# Interface mutations in a minibinder against a Myroides head-tail connector protein

The target is a phage gp6-like head-tail connector protein from Myroides: MVKAEVKEEEGVMLLDLKLAKKHLRVEEDYVEDDELIELQIASALAVAENYTGRKFAKGQIEIVTDSASDVTIEKKSMNDVVQGVEVIEEGVDSIPLPASAYYVNVGNAELYTVKFRDVVLTEGQQLKIVIDYGYTSKTLPKPIKQAMLLSVGEAFEKREDRAQGNNSAVNNLLRPYKKWA

The starting design is a 69-residue minibinder: HTPEERKQRILRELAEPIALYERKLAEAEEEARRLGGGPPARANADYREYKRLMIQALRNKRRVWEAKQ

Modelled complex:
């Protein structure tokens, strides 16, 4: 049996407020628009994630399996990384697998497989696979950051709620990150 | 299905993994004598520690089940 649980990091700002204010030409010490700009940053992220079908916000997947069989995983982002694997059992301290006990086989743009070497489980033991995905503000690819800045700029200039939604410059920057359908 | 039948099944299922890990640990210990320092020696040490922890966990599990009625 394979179970997955997703945990997203709370409060992470992929686009730094200071950078966004500089882009908008808002003085750093003028804080009256900070809450609005933060909302616009969150909205720009949501739109980009929806358009691409990928997660950019940093998060973690925990996958628990009853066997050392191959585990095929759908990519959440372009940079999913297996952080580690542990043997777990109720009432027993977890046992981390060494890096030599597993490897990741990248099958295609949408899937990857975790494979195991010399791992044998007994009844009651499970493997917990921890996968990090998404970006920090430092690791966010520049085209995505630029797309978000353009989206924030448009929203800030059009503080009215009647903005027309199609922005080809934003979409062109995001298109390379879009999942194959 | 009975408690005794479950106990004997679990004890049988523990024997092969314990023996396998013991053999793999012994092989890694022998290889360790040929290795110098650096990345290969560190990888071997990590592997041996992992096998020791697994053997300890499985032996403890066997001991607990051997003591059950």
């Amino acid at each position: 049996m394979v179970k997955a649980e997703v945990k997203e990091e709370e409060g992470v700002m992929l686009l730094d407020l200071k950078l966004a204010k500089k882009h908008l030409r808002v003085e750093e010490d003028y804080v009256e628009d900070d809450e609005l700009i933060e909302l616009q940053i969150a909205s720009a992220l949501a739109v980009a994630e929806n358009y691409t079908g990928r997660k950019f916000a940093k998060g973690q997947i925990e996958i628990v399996t009853d066997s050392a069989s191959d585990v095929t995983i759908e990519k959440k982002s372009m940079n999913d990384v297996v952080q580690g694997v542990e043997v777990i059992e109720e009432g027993v301290d977890s046992i981390p697998l060494p890096a030599s006990a597993y490897y990741v086989n990248v099958g295609n743009a949408e899937l990857y497989t975790v494979k195991f070497r010399d791992v044998v489980l007994t009844e009651g033991q499970q493997l917990k696979i921890v996968i990090d995905y998404g970006y920090t503000s430092k690791t966010l690819p520049k085209p995505i950051k630029q797309a978000m800045l353009l989206s924030v700029g448009e929203a800030f200039e059009k503080r009215e709620d009647r903005a027309q939604g199609n922005n080809s410059a934003v979409n062109n920057l995001l298109r390379p990150y879009k999942k194959w359908a | 299905h009975t408690p005794e039948e479950r106990k004997q099944r679990i004890l049988r299922e523990l024997a092969e993994p314990i023996a396998l890990y013991e053999r793999k640990l012994a092989e890694a210990e022998e290889e360790a004598r040929r290795l110098g320092g650096g990345p290969p020696a560190r990888a071997n040490a990590d592997y041996r520690e992992y096998k020791r922890l697994m053997i300890q966990a499985l032996r403890n599990k066997r001991r607990v089940w051997e003591a059950k009625q």

The site lies mostly on target loops. Binder helix 2 covers a hydrophobic patch made of the target's Val87, Ile95, Leu97 and Pro98, while helix 1 runs along its Val120 and Thr122. The acidic target residues Glu89, Asp118 and Glu123 offer polar partners through their side chains or backbones.

Each mutant is built on, and compared with, the best design so far, called the incumbent. All gains, losses and neutral effects described here, like the structures behind them, are computational estimates rather than measurements.

## 1. L53F

The L53F mutant is predicted to bind the target less tightly than the starting design. Leu53, on binder helix 2, rests against the target's Ile95, whereas the phenylalanine version cannot be placed with confidence. A rigid ring may fit this spot poorly, although there are no new contacts to confirm it. The starting design remains the incumbent.

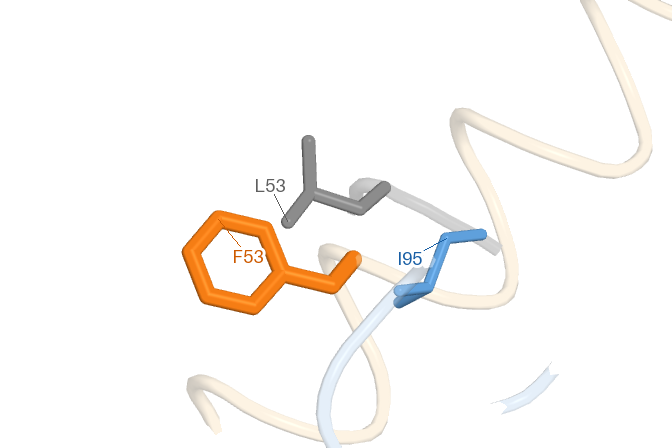
L53F beside target Ile95, with the old side chain in gray, the new one in orange and the target in blue. These views use one predicted model apiece and draw its polar contacts as dashes; the text goes by what most predictions agree on, which may be fewer bonds.

## 2. L53R

For L53R, the expectation is a gain in affinity. Arg53 keeps the leucine's contact with target Ile95 and adds a hydrogen bond to the backbone of target Ser94. Its flexible hydrocarbon stem plausibly stands in for leucine, while its tip supplies a donor that both leucine and phenylalanine lack. L53R is carried forward.

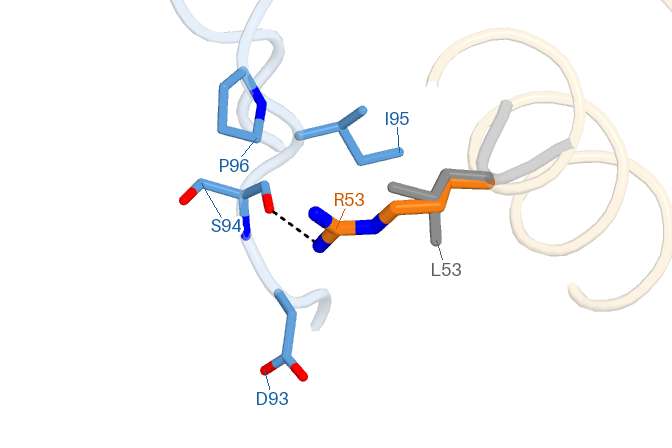
L53R with target Asp93, Ser94, Ile95 and Pro96.

## 3. M54V

The M54V mutant shows greatly reduced binding in the prediction. Met54, on binder helix 2, lies against the target's Val87 and Ile95, and no reliable complex emerges with valine. The shorter, β-branched side chain probably cannot span the same patch, and it is also less suited to a helix. Met54 stays.

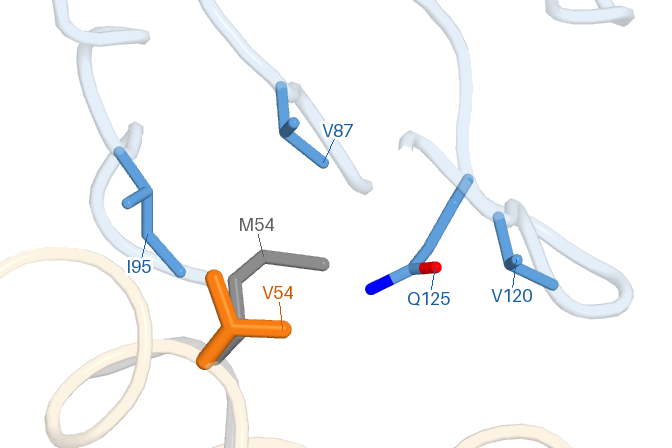
M54V with target Val87, Ile95, Val120 and Gln125.

## 4. L14F

With L14F, computed binding goes down. Leu14, on binder helix 1, sits against target Thr122, but the mutant's position on the target is uncertain. One possible reading is that the space beside this loop takes a leucine more easily than a broad aromatic ring. The mutation is dropped.

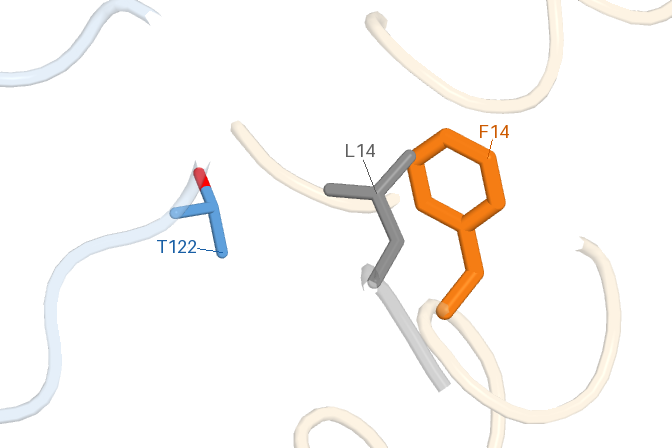
L14F beside target Thr122.

## 5. I10A

The modelled complex with the I10A mutant is about as tight as the incumbent's. Ile10, on binder helix 1, touches target Glu123, while alanine makes no lasting contact. The salt bridge from binder Arg9 to Glu123 also disappears, which suggests that these interactions contribute little on balance. Ile10 is retained.

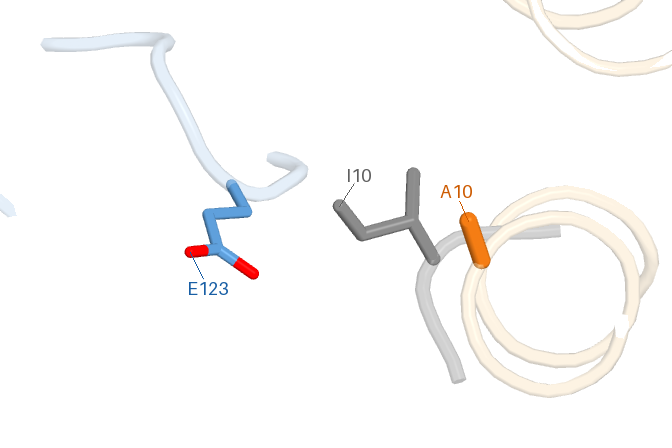
I10A beside target Glu123.

## 6. M54F

The prediction for M54F is a large loss of affinity. Binder Met54's packing against target Val87 and Ile95 gives way to a complex with no dependable arrangement. Because the smaller valine and the bulkier phenylalanine both fare badly, shape appears to matter here beyond hydrophobicity alone. The incumbent is unchanged.

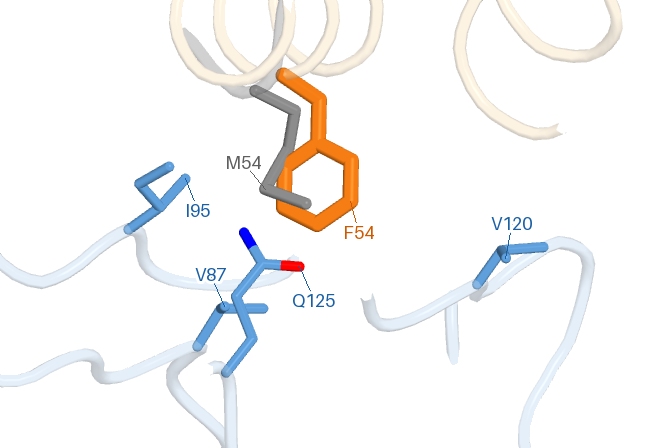
M54F with target Val87, Ile95, Val120 and Gln125.

## 7. A57I

The A57I mutant shows sharply reduced predicted binding. Ala57, on binder helix 2, only grazes target Ile95, and the isoleucine version yields no trustworthy placement. A light contact need not mean spare room: alanine may let the helix approach more closely than a branched side chain would. Ala57 is kept.

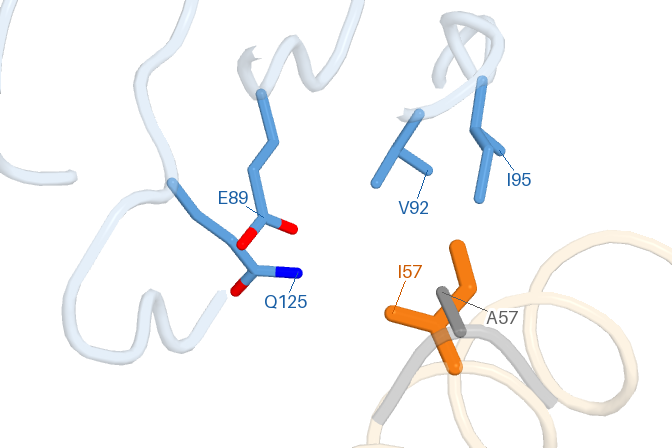
A57I with target Glu89, Val92, Ile95 and Gln125.

## 8. P17N

With P17N, modelled binding goes up. Pro17, within binder helix 1, leans on target Val120 and Thr122, whereas Asn17 hydrogen bonds to Thr122. That threonine meanwhile loses its packing with binder Leu58 and its hydrogen bond with binder Lys61. The gain may come from the new bond, from removing a proline that interrupts the helix's backbone hydrogen bonding, or from both. P17N joins L53R in the incumbent.

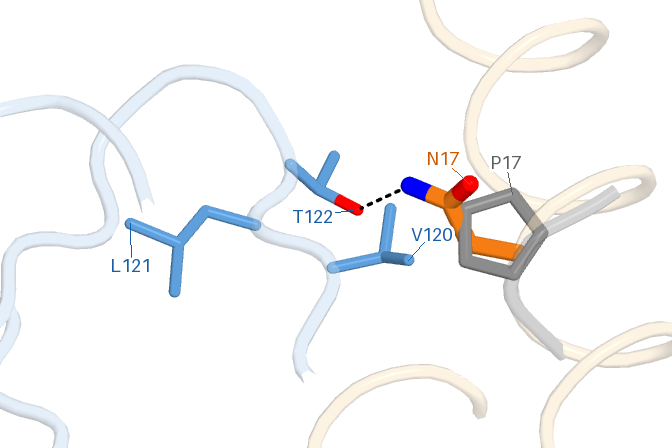
P17N with target Val120, Leu121 and Thr122.

## 9. L58Y

The L58Y mutant is expected to form a weaker complex than the incumbent. Leu58, on binder helix 2, only brushes target Thr122 and Gln125. Tyrosine packs against both, and hydrogen bonds to Gln125 and to the target backbone at Val120. Binder Lys61 regains its bond to Thr122, but binder Asn17 loses its own. The contacts do not readily explain the decline, though the larger ring may disturb the fit of Asn17. Leu58 stays.

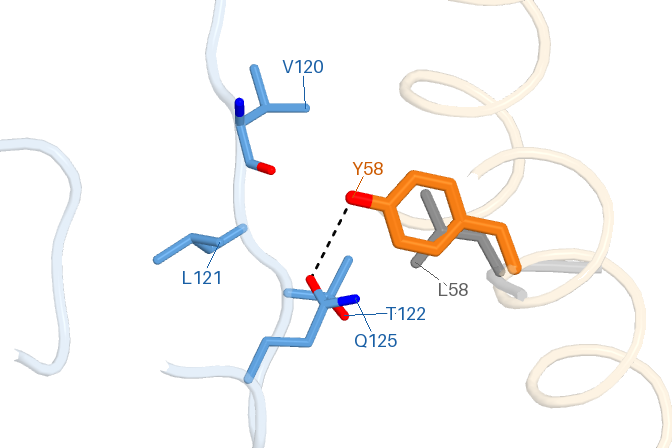
L58Y with target Val120, Leu121, Thr122 and Gln125.

## 10. L20F

For L20F, the estimate is a gain in affinity. Leu20, on binder helix 1, contacts target Val120, and phenylalanine extends that coverage to target Asp118. Hydrogen bonds to the target backbone also appear, from binder Glu13 to Glu123 and from binder Asn17 to Leu121. The broad ring seems to help seat the helix along this loop. The mutant becomes the incumbent.

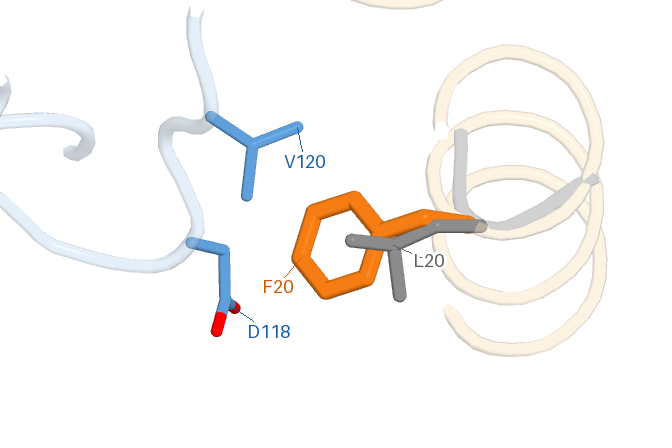
L20F with target Asp118 and Val120.

## 11. Y21F and M54K

The double mutant Y21F/M54K shows much weaker computed binding. In the incumbent, Tyr21 on helix 1 packs against target Val120 and hydrogen bonds to its backbone, while Met54 covers target Val87 and Ile95. The mutant cannot be positioned reliably. Y21F removes the hydrogen-bonding hydroxyl and M54K brings a charge to a hydrophobic patch, so either or both could be responsible. Neither is kept.

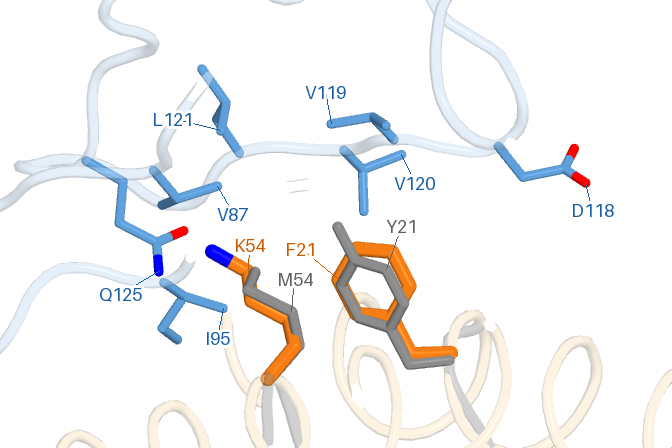
M54K and Y21F laid onto the earlier design's pose, with target residues including Val87, Ile95 and Val120.

## 12. M54L

With M54L, predicted binding falls. Binder Leu54 still meets target Val87 and Ile95, and binder Tyr50 gains a contact with target Ala101, so the contacts alone do not account for the loss. Leucine costs less than valine or phenylalanine, consistent with a patch best fitted by methionine's long, unbranched chain. Met54 is retained.

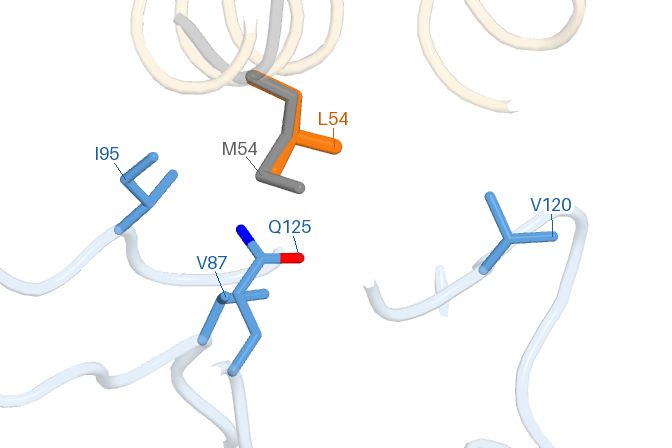
M54L with target Val87, Ile95, Val120 and Gln125.

## 13. H1Q

The H1Q mutant is predicted to hold the target about as tightly as the incumbent does. Neither histidine nor glutamine at the binder's N-terminal loop makes persistent contact with the target, which fits a neutral result. His1 remains.

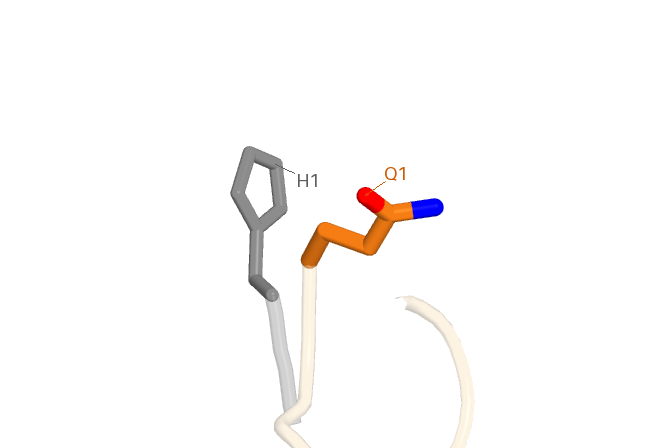
H1Q, with no target residue near enough to be drawn.

## 14. E13Q

For E13Q, the calculation points to no real difference in affinity. Glu13, on binder helix 1, rests on target Thr122 and hydrogen bonds to the backbone of target Glu123, close to that residue's negative charge. Glutamine preserves both contacts and removes the like-charge pairing, so the repulsion is probably mild. Glu13 stays in the incumbent.

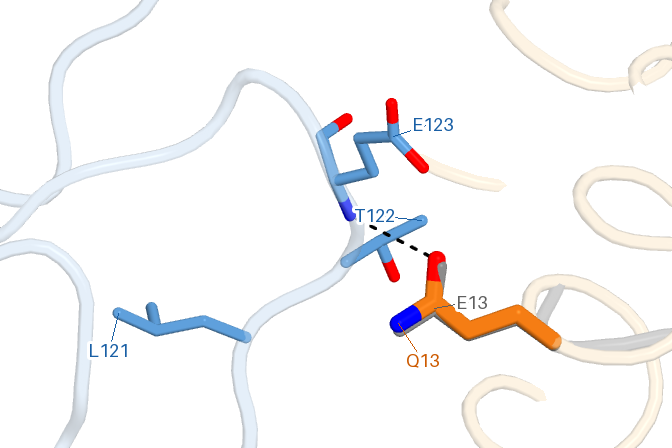
E13Q with target Leu121, Thr122 and Glu123.

## 15. N17T and Y47W

The double mutant N17T/Y47W shows improved predicted binding. On binder helix 1, Thr17 packs against target Val120 and Thr122, giving up the asparagine's hydrogen bonds to Thr122 and the Leu121 backbone. On helix 2, Tyr47's hydrogen bond to target Asp118 is replaced by a tryptophan that spreads over target Pro98, Ser100, Ala101, Arg117 and Asp118 and hydrogen bonds to Ser100.

Elsewhere in the binder, Leu58 recovers its packing and Lys61 its hydrogen bond with target Thr122, while Lys51 loses its bond to the target's Asp118 backbone. The indole's wide footprint is a plausible source of the gain, but neither mutation is tested alone, so the credit cannot be assigned. Both are carried forward.

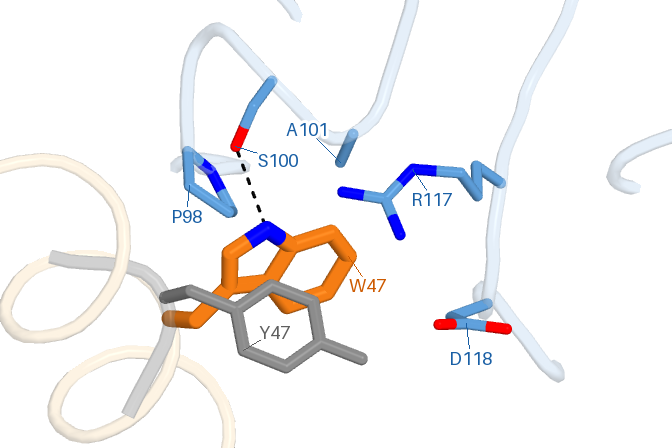
Y47W with target Pro98, Ser100, Ala101, Arg117 and Asp118.

## The resulting design and what the target favors

The best design overall carries P17T, L20F, Y47W and L53R, and is predicted to bind far more tightly than the start: HTPEERKQRILRELAETIAFYERKLAEAEEEARRLGGGPPARANADWREYKRRMIQALRNKRRVWEAKQ

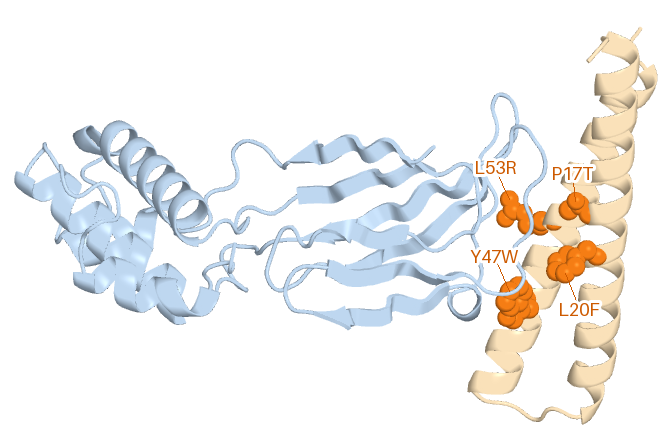
The whole final complex, with the target in pale blue, the binder in pale orange and side chains that differ from the start as orange spheres.

On binder helix 2, the predictions favor a close fit to the target's Val87 and Ile95. This means a flexible methionine at position 54, a small alanine at 57, and at 53 an arginine that both packs and reaches the target backbone. Binder Tyr50 and Lys61 add hydrophobic packing and a salt bridge to target Glu89, respectively, although neither is tested by mutation.

Along the target loop from Asp118 to Glu123, the predictions favor an aromatic ring at binder position 20, leucines at 14 and 58, and a small polar residue in place of proline at 17. Threonine there is supported only together with tryptophan at 47. Binder Tyr21, with its bond to the target backbone, seems worth keeping, though its contribution is not isolated.

The predictions disfavor aromatic rings at binder positions 14, 53 and 58, added bulk at 57, and branched, aromatic or probably charged replacements for Met54. Extra contacts alone do not guarantee a predicted gain, and a larger side chain appears to help only where the target has room for it.